How does a binder grip a surface that mixes charged side chains, greasy patches and the exposed backbone of a β-strand? Polar groups that give up water need new partners, while nonpolar ones need a close fit. This site on an acylphosphatase from Bacteroidota, where a helix lies beside a strand, poses both problems to a 124-residue nanobody. Nothing here is measured: every structure and every effect on binding is a model's prediction.

Target sequence: METISIIVSGLVQGVYYRQSTKEKALELGISGMVKNLPDGNVHIRATGTADQLEQLVQWCKQGPPHAKVKEVKVENEDMQVFMGFAILRN

Starting nanobody: QVQLQESGGGLVQAGGSLRLSCTTSGFTVAIFSVSWFRQAPGEEREFVGAIRLFDGSTDYADSVKGRFTISRDNAKNTFYLQMNSLKTEDTAVYYCAKITTWSIDGPPSGYDYWGQGTQVTVSS

Modelled complex:
Amino acid sequence: METISIIVSGLVQGVYYRQSTKEKALELGISGMVKNLPDGNVHIRATGTADQLEQLVQWCKQGPPHAKVKEVKVENEDMQVFMGFAILRN
Amino acid sequence: QVQLQESGGGLVQAGGSLRLSCTTSGFTVAIFSVSWFRQAPGEEREFVGAIRLFDGSTDYADSVKGRFTISRDNAKNTFYLQMNSLKTEDTAVYYCAKITTWSIDGPPSGYDYWGQGTQVTVSS
């Protein structure tokens, strides 16, 4: 189990990205959070197995149908436990 | 806790081969990948090659194409640089660096952690 931070750049806000991320994370068994950032990016923090997280990162490169992803930045974080997967608004 | 350690360097005659290893901890090679760089004395650090995370495709500097091969072993959290047909101009300290930023259609562009390097010396 490990925790990663994902920053997704491009046309990624206002295209159902956060809700689609939650749906994908729950399908994979991943816990964490997703939120929109003021700079127009989407920020994801995710805890899961290496295989689960690999699949989430691959999905993030495409996102939902109307997203146009430009870059995906992935970094390790100290292990964190989340209860479920939440969309954060602040 | 993220660490990268290069090993396998040494002295080899021109035309010979070496395999370098980049052993990693604090991240898994299923999620993250590395680029290899080298730096000769008095020179700037030079990109050698990279392996892409998902499809395993590789990019190489023109100076090493056809001679060097990058691979990885997910079970061992290790990346390899196989160096064949070595030349004296390949003499350098070789580094691996953890990639953070993936462009959808472009090369990797961000690195957060670097190994300490391993010396490769190619004698004539």

Numbering runs sequentially along each chain, without an antibody scheme. At the start, binder CDR3 residues T100, W102 and I104 make backbone hydrogen bonds with target V74, V72 and K70, respectively. Binder I31 (CDR1) and F54 (CDR2) lie against the helix, and F32 (CDR1) against the strands. Each trial alters the parent sequence, meaning the best design so far. All changes are in the binder.

## Trial 1: I104->N

Binder I104 rests against target K61, V69 and K70. Is I104->N bad news for binding? It is predicted to be neither good nor bad, so the parent sequence stays.

Asparagine keeps the backbone bond to target K70 and adds hydrogen bonds to the backbone of K61 and V69, while binder T28 bonds to target E2. The polar contacts may simply offset the lost packing.

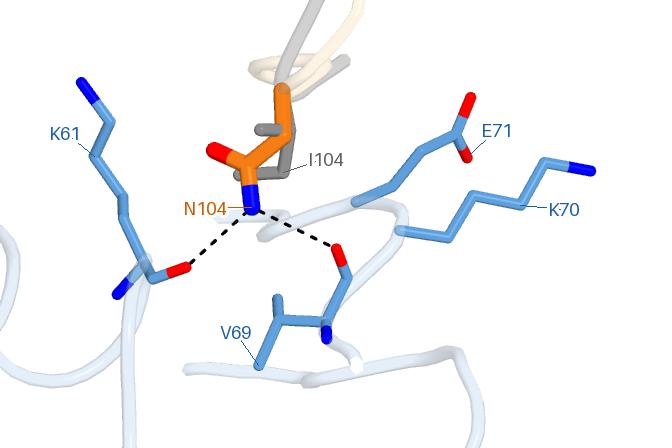
I104->N beside target K61, V69, K70 and E71, with the old side chain gray, the new one orange and target residues blue. In every panel, a dashed line is a polar contact in that particular model; the discussion ignores those that don't recur across predictions.

## Trial 2: F27->H

Binder F27, in CDR1, only grazes target N76. Does binding go down after F27->H? Yes, predicted binding falls, and the change is dropped.

Histidine lies against target E2 and N76, with a backbone hydrogen bond to N76. However, the binder shifts: its I31 leaves target L53, and its F32 leaves target E75 and N76. New packing by binder F32 and W102 apparently fails to compensate.

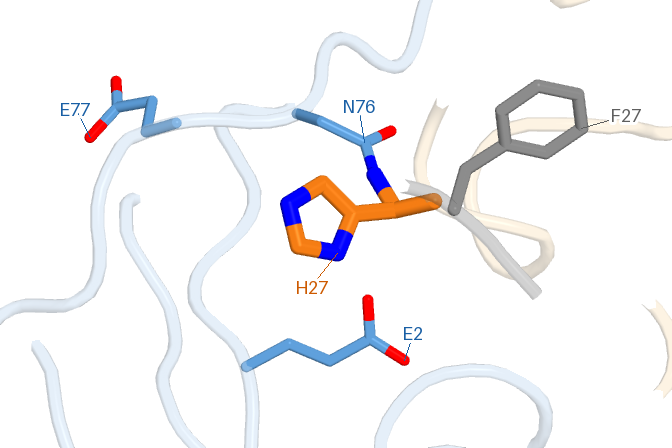
F27->H with target E2, N76 and E77.

## Trial 3: F54->L

Binder F54 leans on target E54 and Q58. What does F54->L do to binding? Nothing notable is predicted, and the parent sequence is unchanged.

Leucine touches the same residues, and binder T28 gains a hydrogen bond to target E2. The aromatic ring seems dispensable here.

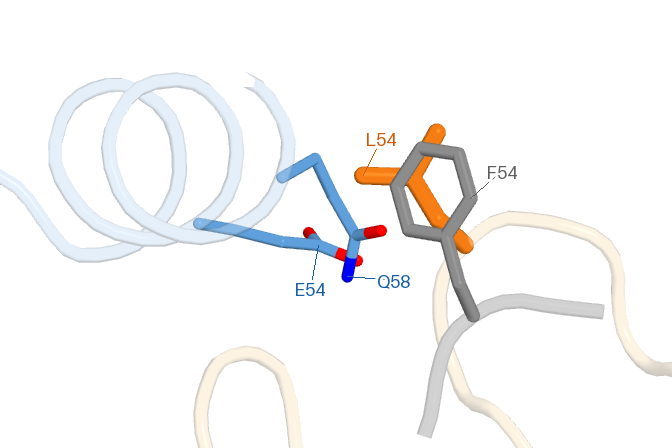
F54->L with target E54 and Q58.

## Trial 4: F32->Y

Binder F32 nestles against target I4, V74, E75 and N76. Does F32->Y improve or spoil binding? It is predicted to spoil it badly, so F32 stays.

The model cannot place this variant reliably. Tyrosine adds only a hydroxyl, which may lack either room or a hydrogen-bond partner.

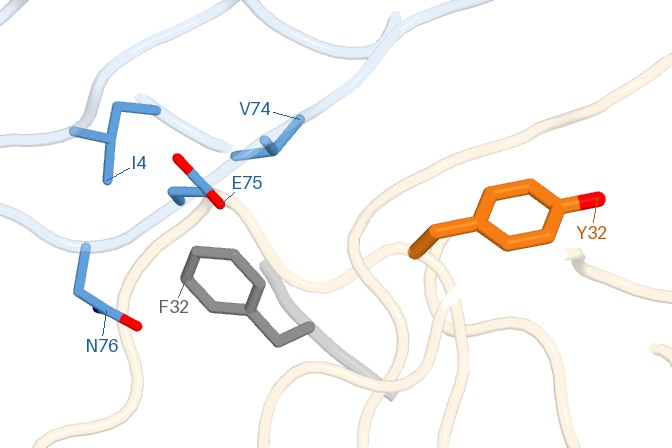
F32->Y laid onto the parent's pose, with target I4, V74, E75 and N76.

## Trial 5: W102->V

Binder W102 pairs its backbone with target V72. Is W102->V bad news? Yes, predicted binding is far weaker, and tryptophan is kept.

Valine retains the backbone bond and touches target K61, while binder T28 and S103 gain hydrogen bonds to target E2 and E71. These contacts do not explain the loss. Perhaps the large ring supports the loop's shape.

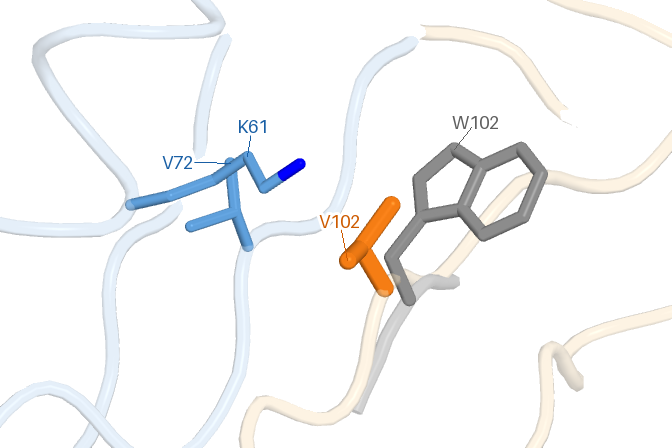
W102->V with target K61 and V72.

## Trial 6: S109->N

Binder S109, in CDR3, just brushes target E71. Does binding drop after S109->N? Yes, in the model it does, so serine remains.

Asparagine finds no lasting contact, and the binder moves. Its F27, T28 and V29 gain contacts, but its I31 loses target L53 and its F32 loses target E75 and N76. Serine may help position CDR3.

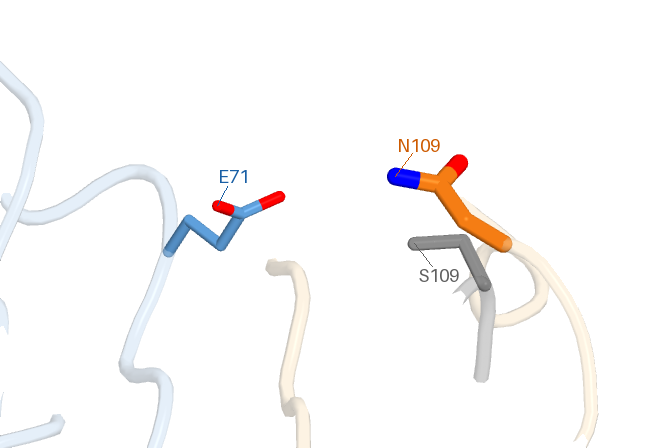
S109->N with target E71.

## Trial 7: T100->H

Binder T100 bonds backbone to backbone with target V74. What does T100->H do? It weakens predicted binding and is set aside.

Histidine keeps that bond and adds packing against target K73 and E75, so the contacts leave the decline unexplained. A bulky ring may sit awkwardly beside the paired strands.

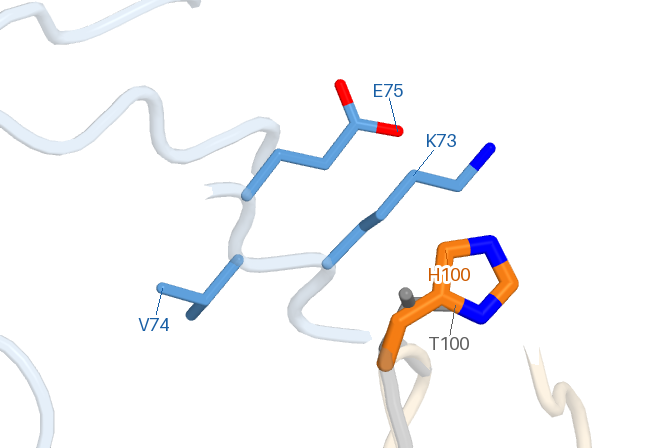
T100->H with target K73, V74 and E75.

## Trial 8: G26->H + A30->N

In CDR1, G26 lightly touches target N76, and A30 grazes target E54. Does G26->H + A30->N help or harm binding? The pair is predicted to harm it, and neither is kept.

H26 has no stable contact, and N30 still only grazes target E54. The binder shifts, gaining packing through F32 and W102, but F32 loses target E75 and N76, and I104 loses target K61. Either change, or both, could be responsible.

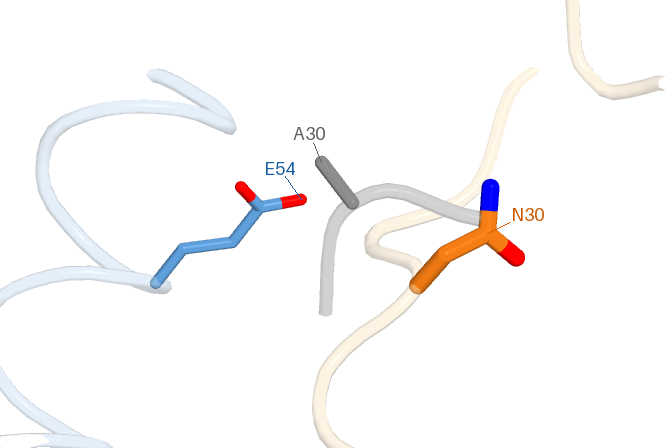
A30->N with target E54.

## Trial 9: S109->G

Binder S109 still skims target E71. Is S109->G bad news? Yes, binding is expected to weaken, and the parent sequence stands.

Glycine holds no steady contact, and the pose moves again. Binder F27 and F32 find new packing, but I31 and F32 lose the same partners as with asparagine. Since larger and smaller residues both fare worse, serine's small hydroxyl group probably matters.

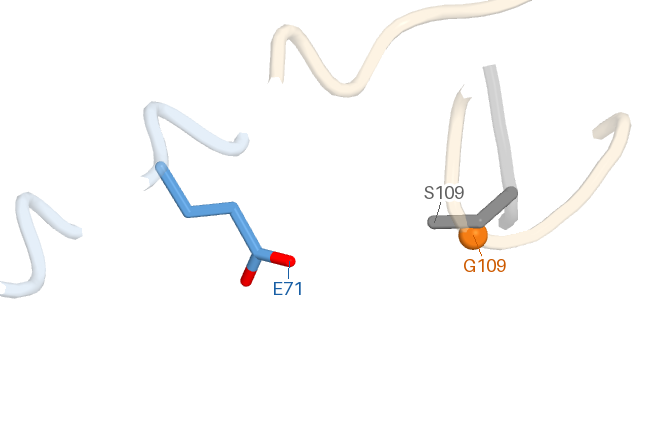
S109->G with target E71.

## Trial 10: F54->R

Binder F54 sits against target E54 and Q58. Does binding go down after F54->R? No, predicted binding goes up, and this becomes the parent sequence.

Arginine lies along target E54, Q55 and Q58 and makes a backbone hydrogen bond with E54. Binder T28 bonds to target E2, while binder T101 and W102 reach target K73 and V74. Leucine made little difference here, so the gain plausibly comes from a long, positive side chain meeting an acidic stretch of helix.

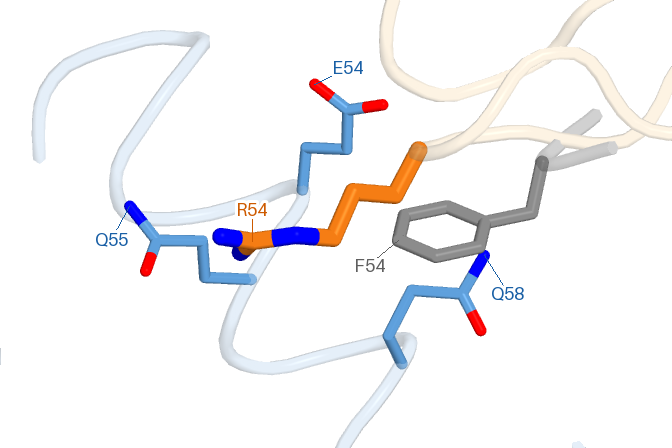
F54->R with target E54, Q55 and Q58.

## Trial 11: T100->V

Binder T100 holds target V74 through its backbone. What does T100->V do to binding? It weakens it sharply in the prediction, so threonine stays.

No reliable bound arrangement emerges, leaving no contacts to interpret. Valine is similar in size but swaps a hydroxyl for a methyl, which may unsettle the loop in this particular sequence.

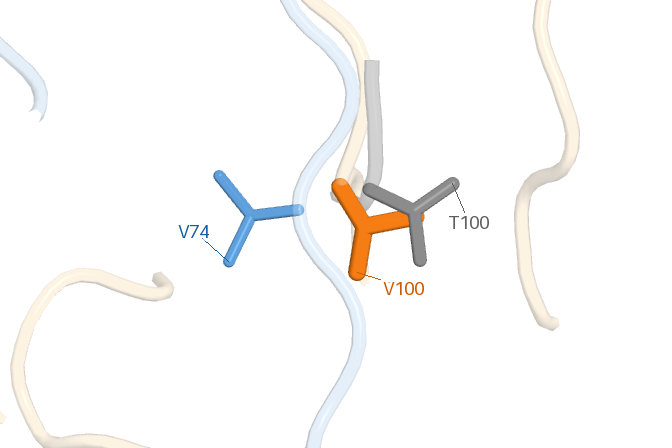
T100->V with target V74.

## Trial 12: I104->P

Binder I104 touches target K61, V69 and K70 and shares a backbone bond with K70. Does I104->P improve or spoil binding? It is predicted to spoil it severely and is discarded.

The binder's placement becomes uncertain. Proline lacks a backbone NH and restricts the chain, so it probably disrupts the strand pairing that asparagine preserved.

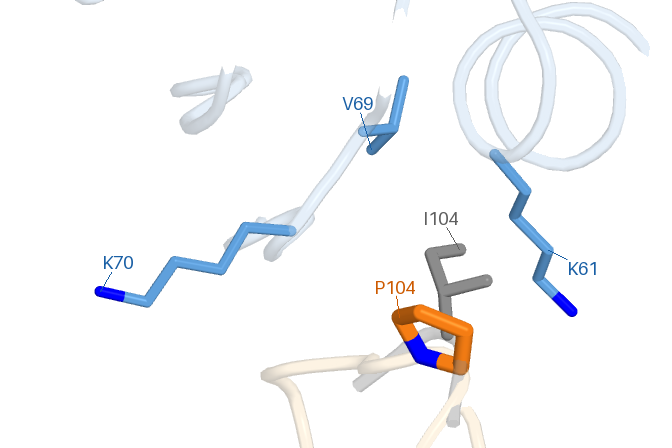
I104->P with target K61, V69 and K70.

## Trial 13: I31->V

Binder I31 presses against target L53. Is I31->V bad news? Yes, computed binding weakens, so isoleucine remains.

Valine still touches target L53, but binder T101 loses target K73, and binder S109 loses a hydrogen bond it makes to target E71 in the parent sequence. With one carbon fewer, the side chain may fit more loosely, affecting how CDR3 sits.

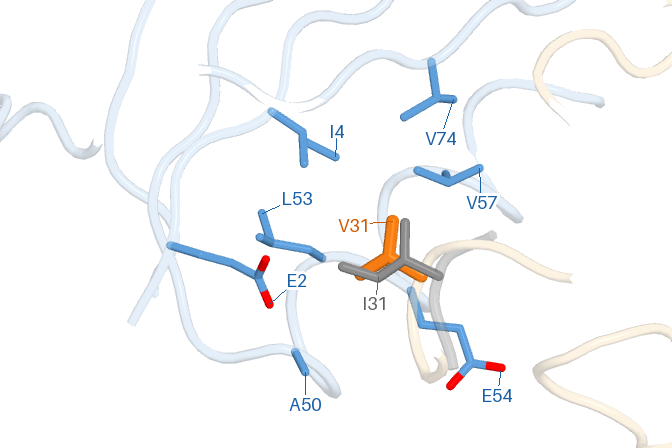
I31->V with target residues including I4, A50, L53 and V57.

## Trial 14: A30->F

Binder A30 scarcely reaches target E54. Does binding fall after A30->F? Yes, it is predicted to fall steeply, and the change is rejected.

Phenylalanine makes the same marginal contact, which does not account for the loss. The ring may crowd CDR1 or leave greasy surface exposed.

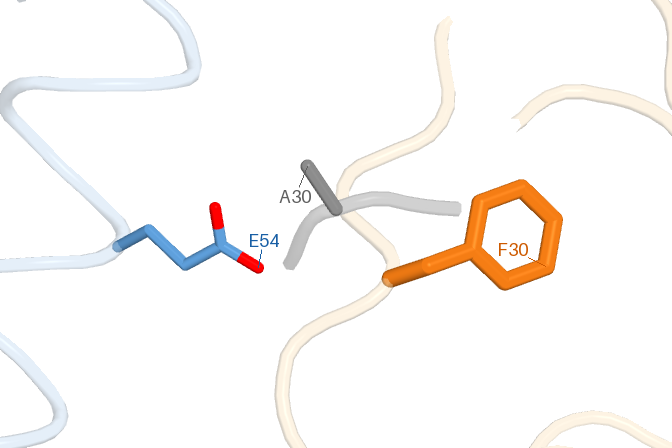
A30->F with target E54.

## Trial 15: L53->H

The binder's own L53, in CDR2, brushes target E54 and Q58. What does L53->H do? It strengthens predicted binding and joins the parent sequence.

Histidine rests on target Q58 and hydrogen-bonds to Q58 and K61. Binder T28 and I31 gain packing against target E2, though binder R54 loses target Q58. A ring that can donate and accept hydrogen bonds likely suits this polar helix face better than leucine does.

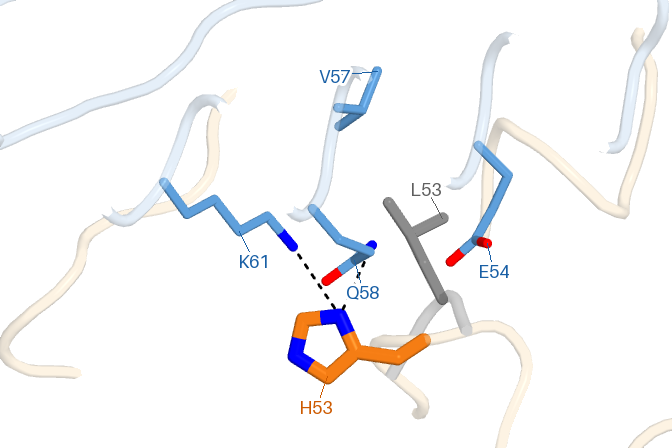
L53->H with target E54, V57, Q58 and K61.

## Trial 16: A30->G + T100->V

Binder A30 now grazes target A50 and E54, and binder T100 still pairs with target V74. Does A30->G + T100->V improve or spoil binding? The pair is predicted to improve it, and both changes are carried forward.

Glycine just reaches target E54, valine keeps the backbone bond, and binder T28 loses its packing against target E2. None of this explains the gain. T100->V alone fared very poorly earlier, so its effect appears to depend on context. G30, the recently added H53, or both may accommodate it, but neither change in this pair can be credited alone.

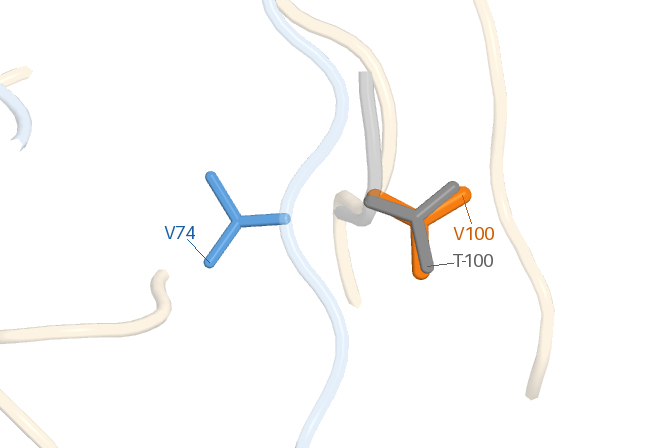
T100->V, one change of the pair, with target V74.

## Trial 17: S103->T

Binder S103, in CDR3, makes only glancing contact with target K70 and E71. Is S103->T bad news? No, predicted binding is about level, and the parent sequence is retained.

Threonine touches both just as lightly, although binder S109 loses its hydrogen bond to target E71. The extra methyl seems to find little to engage.

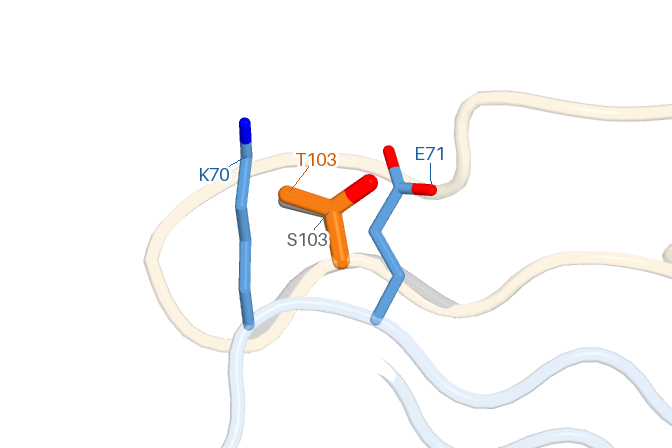
S103->T with target K70 and E71.

## Trial 18: V29->L

Binder V29, in CDR1, has no persistent target contact. Does binding go down after V29->L? Yes, modelled binding declines, so valine stays.

Leucine also makes no steady contact, but binder R52 now lies near target K61, bringing positive charges together. The larger residue may nudge the neighboring loop toward that repulsion.

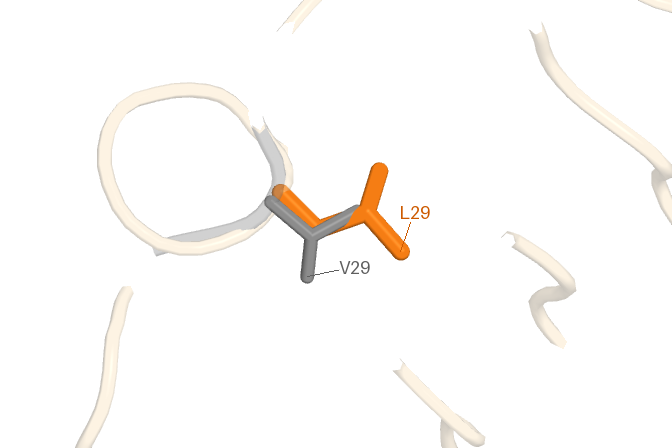
V29->L, with no target residue close enough to draw.

## What this target wants

The best design carries A30->G + L53->H + F54->R + T100->V. It is predicted to bind far better than the start, and its interface is modelled with confidence.

Final sequence: QVQLQESGGGLVQAGGSLRLSCTTSGFTVGIFSVSWFRQAPGEEREFVGAIRHRDGSTDYADSVKGRFTISRDNAKNTFYLQMNSLKTEDTAVYYCAKIVTWSIDGPPSGYDYWGQGTQVTVSS

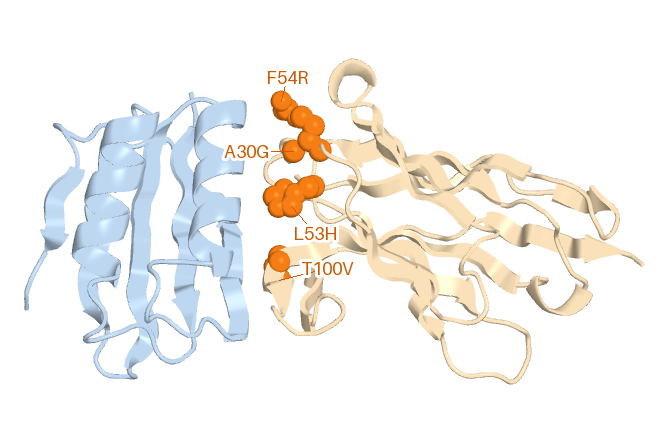
The final complex, with the target pale blue, the binder pale orange and side chains that differ from the start as orange spheres.

The predictions favor a CDR3 that pairs with the target's strand, with binder positions 100, 102 and 104 bonding to the backbone of target V74, V72 and K70. Side chains still matter here. In the binder, position 102 prefers tryptophan to valine, 104 accepts isoleucine or asparagine, and 100 takes threonine or valine depending on the rest of the sequence. Serine is favored at 109, where it finally hydrogen-bonds to target E71.

In CDR1, the predictions favor closely fitting nonpolar residues: I31 against target E2, I4, A50 and L53, and F32 against target V74, E75 and N76, with a small residue at binder position 30. Binder T28 adds a hydrogen bond to target E2. Along the helix, polar and positive groups do best. In the final design, binder H53 hydrogen-bonds to target Q58, binder R54 forms salt bridges with target D51 and E54, and the binder's framework R72 also pairs with target E54.

The changes to avoid in the binder, on these predictions, are proline at 104, tyrosine at 32, histidine at 27 or 100, a smaller side chain at 31 or 102, extra bulk at 29 or 30, and asparagine or glycine at 109. New contacts are a poor trade when they pull binder F32 away from target E75 and N76.